Biochemist: The target is a TraR/DksA family transcriptional regulator from Thiocapsa: MTSDPRTYGERLQSELDALIIDIAESNDAGGTVELDQTRVGRLSRMDAMQQQAMAKNTHERYGIRRRQIEAALARIEAGTFGLCCLCREPLDSERLDSDPAVVFCADCAEAREQERGQR

The starting design is a 67-residue minibinder: PNFADLSEEVKDIVKVVQEIYPDFDPDDVEEDIYALLAADEEFREIFKKLMKADDEEMKRLIKKFLQ

Structure prediction before any mutation:
């Protein structure tokens, strides 16, 4: 139950390390799209296209999370970790415990949702 | 520094990202832009280029940055 940035930094780094492994594995799957002409058929071509689409979507999701984690680690190094990236007010420890890469305080997150105006 | 004054520029960038990558959640993209503005001087320089770019140049810069 600590708000120590070092503790959050360790969580972020551990998640990043695991994510880099997952990205490397998804890149191998994505690389199968340019199949050798050997064994190319209608069914095999469709399977390859499905595998590429799934691997690409997973790769893009991993890429987004990686950038979020790296940005949070950069905030730790810059000494700005724990502050809302919009209003610069301190973030609740409960919010940081839930996700150390969180960008906005609750007020700014709510204001952004209401700015979109859609119910 | 408060980044709230950049909201229209950020929304313009999100629209272009959605045209290139319609599967990205626009709220996640917007959030990522603010997180990078707060942490990364190199991204701030890219952001300045995006603000001066027309749509075609903006698409090129975004594709290069995300790949």
């Amino acid at each position: 139950m600590t708000s120590d940035p070092r503790t959050y930094g360790e969580r972020l780094q551990s998640e990043l390390d695991a994510l880099i492994i997952d990205i490397a594995e998804s890149n191998d799957a994505g690389g199968t799209v340019e199949l050798d002409q050997t064994r190319v058929g209608r069914l095999s071509r469709m399977d390859a296209m499905q595998q590429q689409a799934m691997a690409k979507n997973t790769h893009e999701r991993y890429g987004i999370r990686r950038r979020q984690i790296e940005a949070a680690l950069a905030r730790i190094e810059a000494g700005t970790f724990g502050l809302c990236c919009l209003c610069r007010e301190p973030l609740d420890s409960e919010r940081l415990d839930s996700d150390p890469a969180v960008v906005f305080c609750a007020d700014c997150a709510e204001a952004r949702e209401q700015e979109r105006g859609q119910r | 520094p408060n980044f709230a004054d950049l909201s229209e520029e950020v929304k313009d960038i999100v629209k272009v990202v959605q045209e290139i990558y319609p599967d990205f959640d626009p709220d996640d993209v917007e959030e990522d832009i603010y997180a990078l503005l707060a942490a990364d001087e190199e991204f701030r320089e890219i952001f300045k280029k995006l603000m001066k770019a027309d749509d075609e140049e903006m698409k090129r810069l975004i594709k290069k940055f995300l790949q």

How does it sit on the target?

Structural biologist: It has no dependable predicted placement. Every structure and binding change we discuss is computed, not measured. Replacements are always in the binder, each made on and compared with the incumbent, the best design so far.

Biochemist: Should I prioritize A38D, in helix 2, when choosing which binders to make?

Structural biologist: A38 has no contacts I can assign. Yes, prioritize it; predicted binding rises sharply, making this the incumbent. D38 forms salt bridges with target R75 and R88 and rests against C85. A carboxylate between two arginines probably anchors the binder.

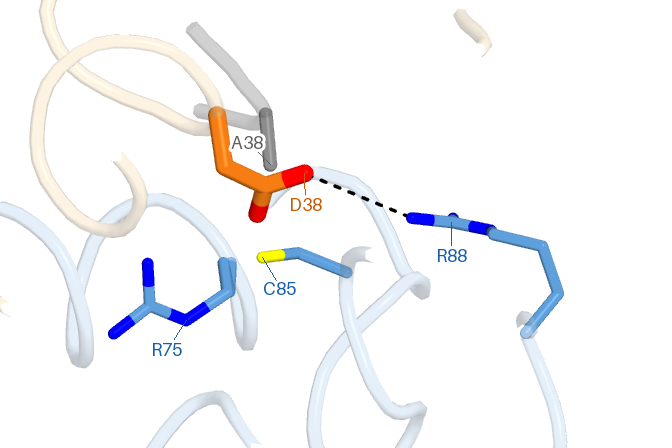
A38D with target R75, C85 and R88, showing the old side chain in gray, the new in orange and target residues in blue. In every panel, a dashed line is a polar contact in that particular model; a bond that most other predictions lack is treated as absent in the text.

Biochemist: For V14D+E31Y, which way does binding move?

Structural biologist: V14, in helix 1, grazes target R116; E31, in helix 2, hydrogen-bonds to the backbone of target V103 and F104. Predicted binding moves steeply downward, so the incumbent stays. No reliable placement remains. Losing those bonds or putting charge at a hydrophobic position could be responsible.

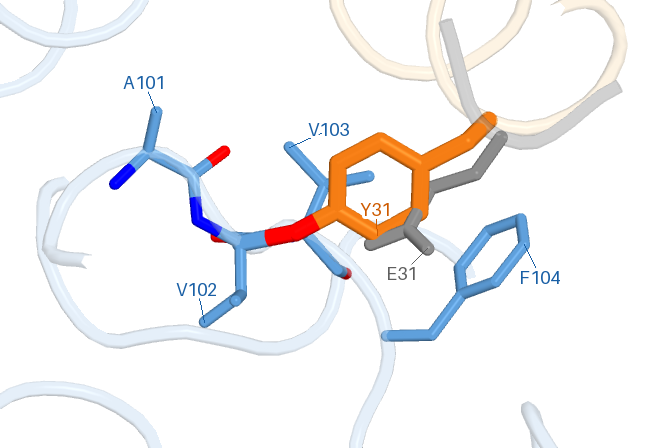
E31Y with target A101, V102, V103 and F104.

Biochemist: How does F3M+L66R change affinity?

Structural biologist: Loop residue F3 brushes target C85 and L86, while L66, in helix 4, leans on target I64. The pair probably lowers affinity greatly and is dropped. The model cannot place this design with confidence; arginine may suit that isoleucine poorly, or the fold may need F3.

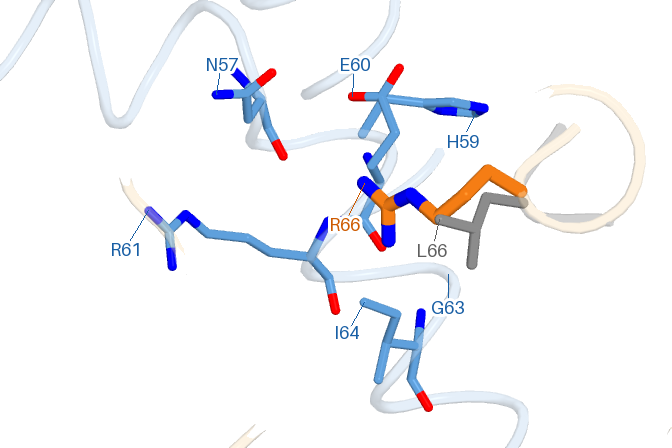
L66R laid onto the earlier design's pose, near target E60, R61 and I64.

Biochemist: Does S7K+A35G make the binder less effective?

Structural biologist: S7, in helix 1, hydrogen-bonds to target R112 and E115. A35, in helix 2, touches target V103, and its backbone bonds to R75. No, it is predicted to be more effective, and becomes the incumbent. G35 keeps the backbone bond. K7 takes over binder K11's salt bridge to target E115, despite sitting near positive R112. Neither replacement can be credited alone.

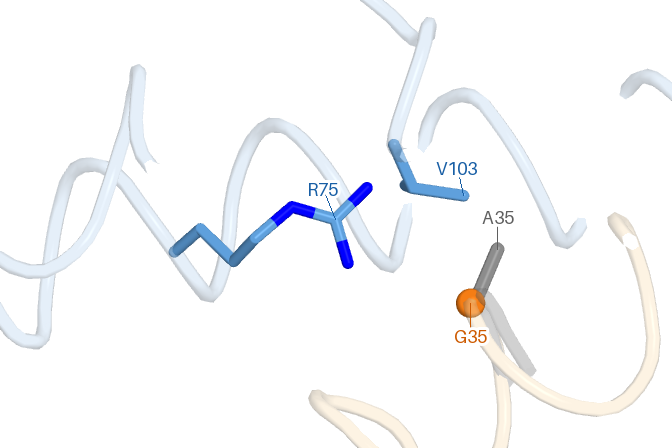
A35G with target R75 and V103.

Biochemist: Does F24L+E30H make it stickier?

Structural biologist: Loop residue F24 lies against target R61 and I64; E30, in helix 2, forms salt bridges with target R112 and R116. No, it is modelled as much less sticky and is set aside. L24 keeps both partners, while H30 touches target F104 and hydrogen-bonds to R112. Losing the salt bridges is a likely cost.

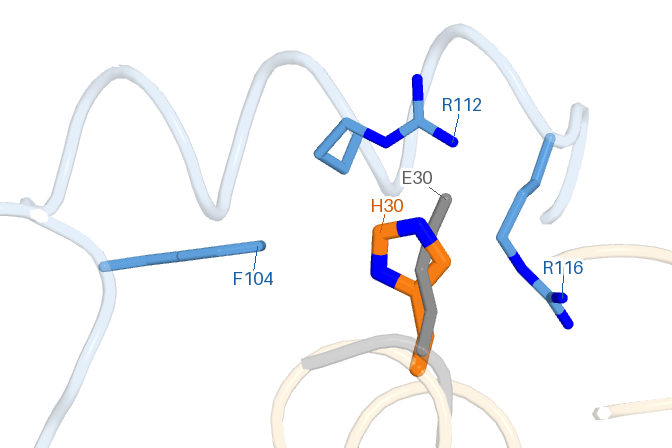
E30H with target F104, R112 and R116.

Biochemist: Should I prioritize D23H+D32V+L66M?

Structural biologist: The backbone of loop residue D23 bonds to target R61, D32 in helix 2 hydrogen-bonds to target Q68, and L66 touches target E60 and I64. There is no particular reason to; predicted binding is about unchanged, and the incumbent stays. H23 meets target N57, V32 meets target I64, R67 and Q68, and M66 shifts to R67. New packing may offset lost hydrogen bonds.

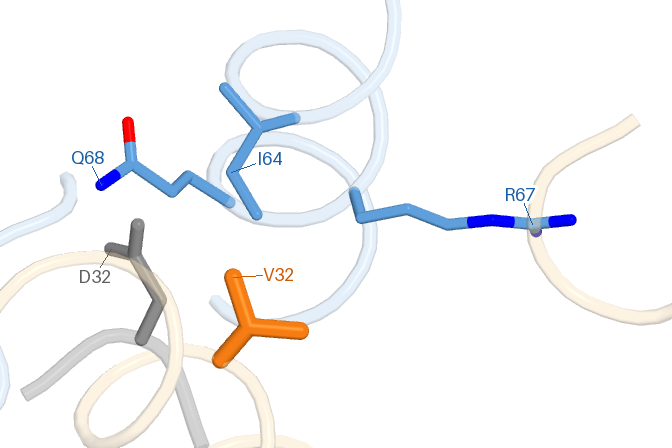
D32V with target I64, R67 and Q68.

Biochemist: In which direction does K11M+L66M take binding?

Structural biologist: K11, in helix 1, sits near the likewise positive target R119, and L66 still touches target E60 and I64. Upward: predicted binding improves, and both are kept. M66 has the same partners, and M11 only skims target R112. Relief of charge repulsion is plausible, though not isolated.

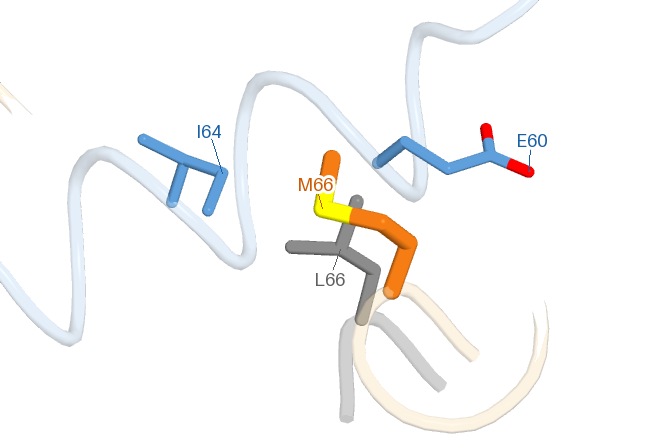
L66M with target E60 and I64.

Biochemist: What does D23Y+P26Q do to affinity?

Structural biologist: D23 has its backbone bond to target R61; P26, in helix 2, brushes target R116. Expected affinity drops sharply, so neither is kept. Y23 touches target N57 without that bond, and Q26 finds no lasting partner. Removing proline may also unsettle the start of the helix.

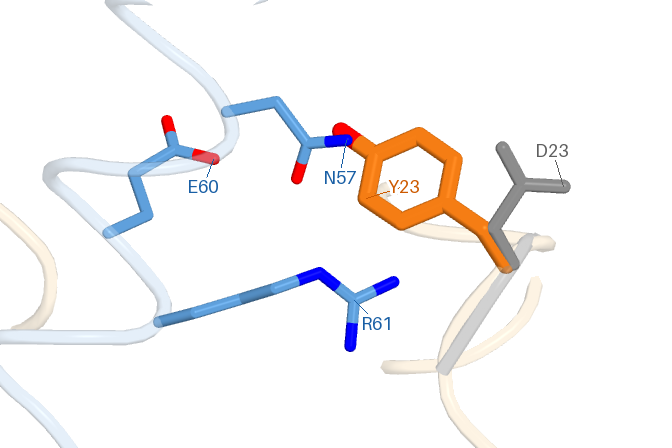
D23Y with target N57, E60 and R61.

Biochemist: Does E31R+D38Y+F65Y render it less effective?

Structural biologist: E31 holds the target backbone at V103 and F104, D38 pairs with target R75, and F65, in helix 4, rests on target R67. Yes, far less effective in the prediction; the incumbent stands. No convincing pose emerges. Removing two acids and adding an arginine probably suits this arginine-rich surface badly.

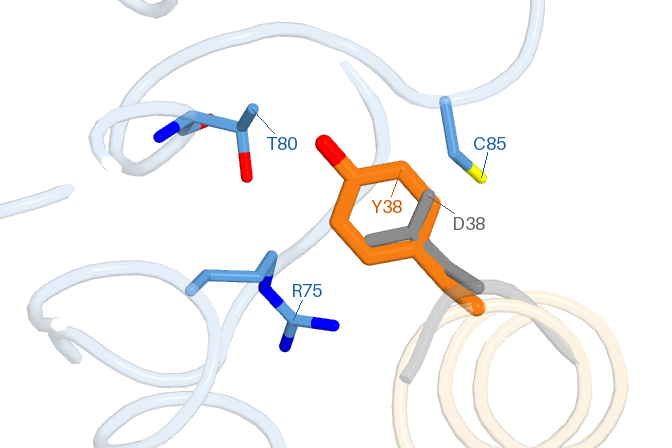
D38Y laid onto the earlier design's pose, with target R75, T80 and C85.

Biochemist: Is E30Y+A39W stickier?

Structural biologist: E30 bridges target R112 and R116, and A39, in helix 2, touches target A71. No, it is computed to be much less sticky and is discarded. Y30 lies against target F104 and R112, and W39 reaches target A71 and A74. The salt bridges from binder positions 30 and 38 vanish, which likely outweighs the added packing.

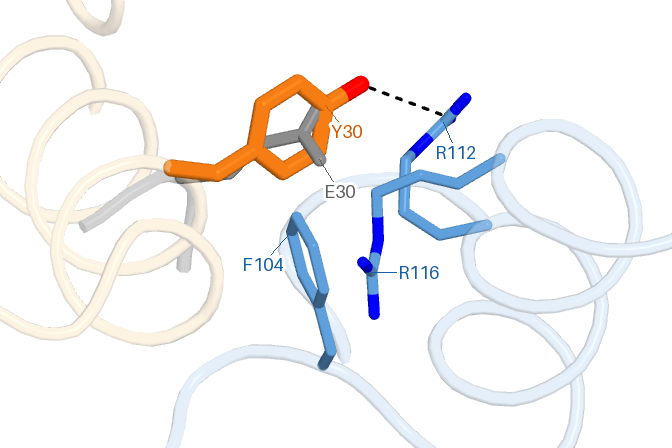
E30Y with target F104, R112 and R116.

Biochemist: Does Y21F+E42D+Q67I deserve priority?

Structural biologist: Loop residue Y21 touches target N57 and E60, E42 in helix 3 pairs with target R67, and the terminal Q67 backbone bonds to target H59. No, pass it over; predicted binding falls heavily. F21 retains only target E60, D42 has no stable partner, and I67 makes glancing contacts. Binder D40 also loses its bridge to target R67, so lost charge pairing may contribute.

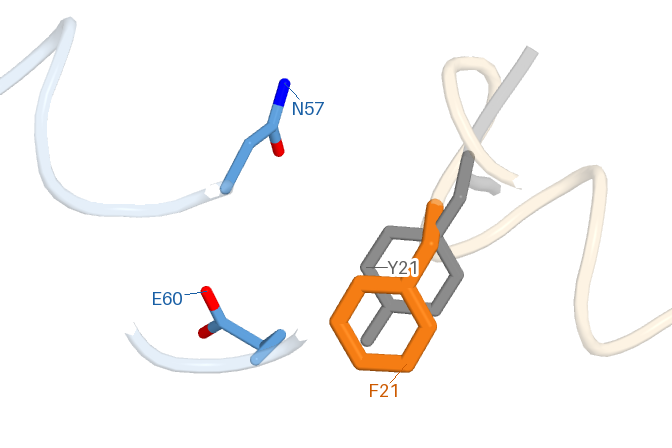
Y21F with target N57 and E60.

Biochemist: Which way does binding go with D32V alone?

Structural biologist: D32 touches target I64 and hydrogen-bonds to Q68. Downward: modelled binding deteriorates, and the incumbent remains. V32 contacts target I64, R67 and Q68, but its side chain cannot hydrogen-bond. Binder D28 picks up a bond to Q68, while binder D23 loses its bond to target R61. The exchange apparently doesn't pay here.

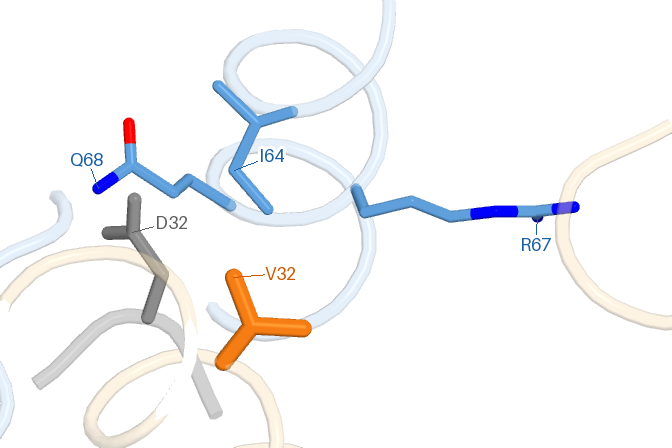
D32V beside target I64, R67 and Q68.

Biochemist: How does L36W+A39V affect affinity?

Structural biologist: In helix 2, L36 touches target R67 and A39 touches target A71. The pair probably raises affinity, and is carried forward. W36 lies against target I64 and R67 and hydrogen-bonds to the latter's backbone; V39 spans target A71, A74 and R75. Together they seem to cover this target helix more fully.

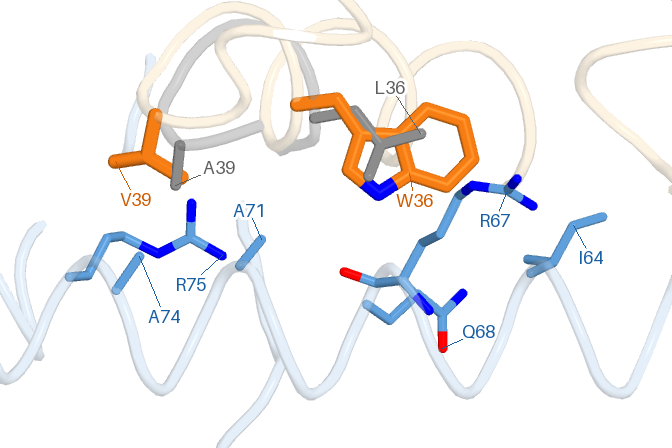
L36W+A39V with target I64, R67, A71, A74 and R75.

Biochemist: Does D23H+E31M+D32V leave the binder less effective?

Structural biologist: D23 now pairs with target K56, E31 bonds to the target backbone at V103 and F104, and D32 bonds to target Q68. No, it is predicted to be more effective, and takes over as incumbent. H23 hydrogen-bonds to target E60 and the N57 backbone. M31 nestles against target Q68, A101 and V103, and V32 against target I64, R67 and Q68. Since D32V alone is unfavorable in an earlier incumbent, its companions may compensate for it or change its surroundings.

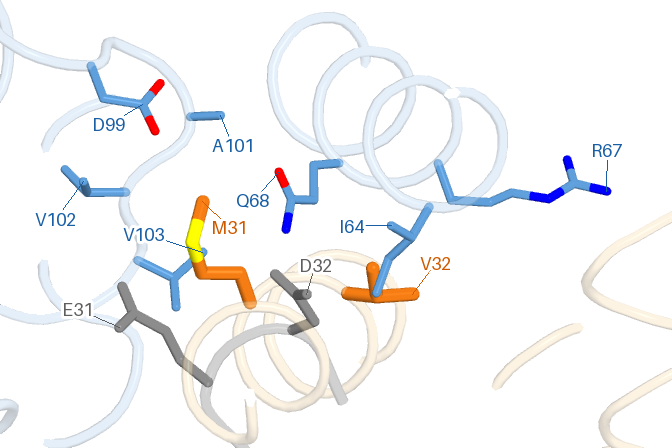
E31M+D32V with target I64, R67, Q68, A101 and V103.

Biochemist: Does F24L+V39L make it stickier?

Structural biologist: F24 now touches target E60 and I64, and V39 touches target A74 and R75. No, far less sticky by prediction, so both are rejected. L24 trades target E60 for R61, and L39 adds target A71. Binder D28 loses a hydrogen bond to target Q68, but the contacts don't readily explain so large a fall.

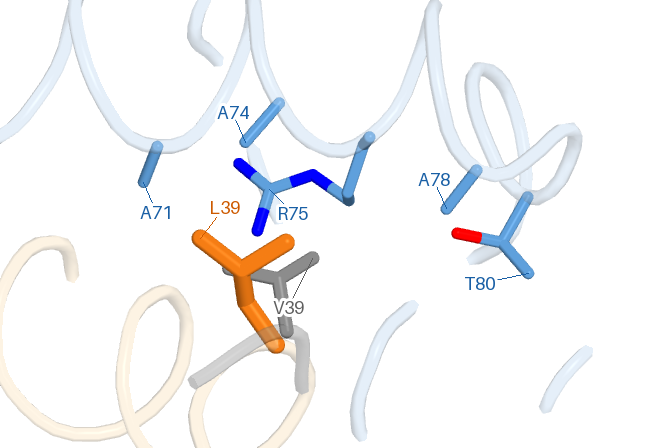
V39L with target A71, A74 and R75.

Biochemist: Should I prioritize M11R+F24L+D28S?

Structural biologist: M11 rests on target R116 and R119, and F24 on target E60 and I64. D28, in helix 2, bonds to target Q68 through both backbone and side chain. No, deprioritize it; predicted binding falls. R11 has no persistent contact, perhaps repelled by those arginines, L24 meets target R61 and I64, and S28 keeps only the backbone bond.

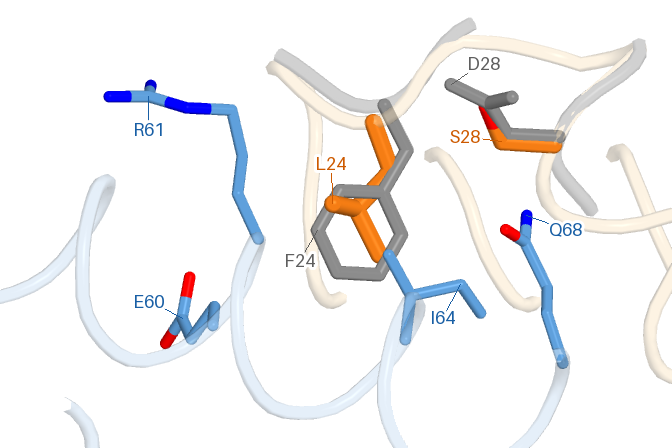
F24L+D28S with target E60, R61, I64 and Q68.

Biochemist: Which design is best overall?

Structural biologist: The one carrying S7K+K11M+D23H+E31M+D32V+A35G+L36W+A38D+A39V+L66M, with a confidently modelled interface and far better predicted binding than the start: PNFADLKEEVMDIVKVVQEIYPHFDPDDVEMVIYGWLDVDEEFREIFKKLMKADDEEMKRLIKKFMQ

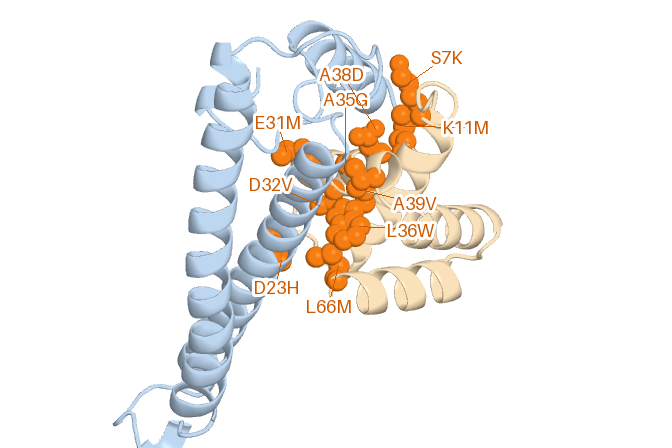
The final complex, with the target pale blue, the binder pale orange and side chains that differ from the start as orange spheres.

Biochemist: What does this target want from a binder?

Structural biologist: The predictions favor a helix 2 that offers acids to the target's arginines: D38 for target R75 and R88, the only gain traced to a single replacement, and E30 for target R112 and R116. Around them, they favor hydrophobic M31, W36 and V39, with D28 hydrogen-bonding to target Q68. Outside that helix, they favor hydrogen-bonding H23, aromatic F24 and uncharged methionines at 11 and 66, though these preferences come from combined replacements.

They argue against arginine at binder positions 11, 31 or 66, giving up the acids at 30 or 38, side chains larger than valine at 39, and D32V by itself. Every design with F24L also fares worse, although that replacement never appears alone.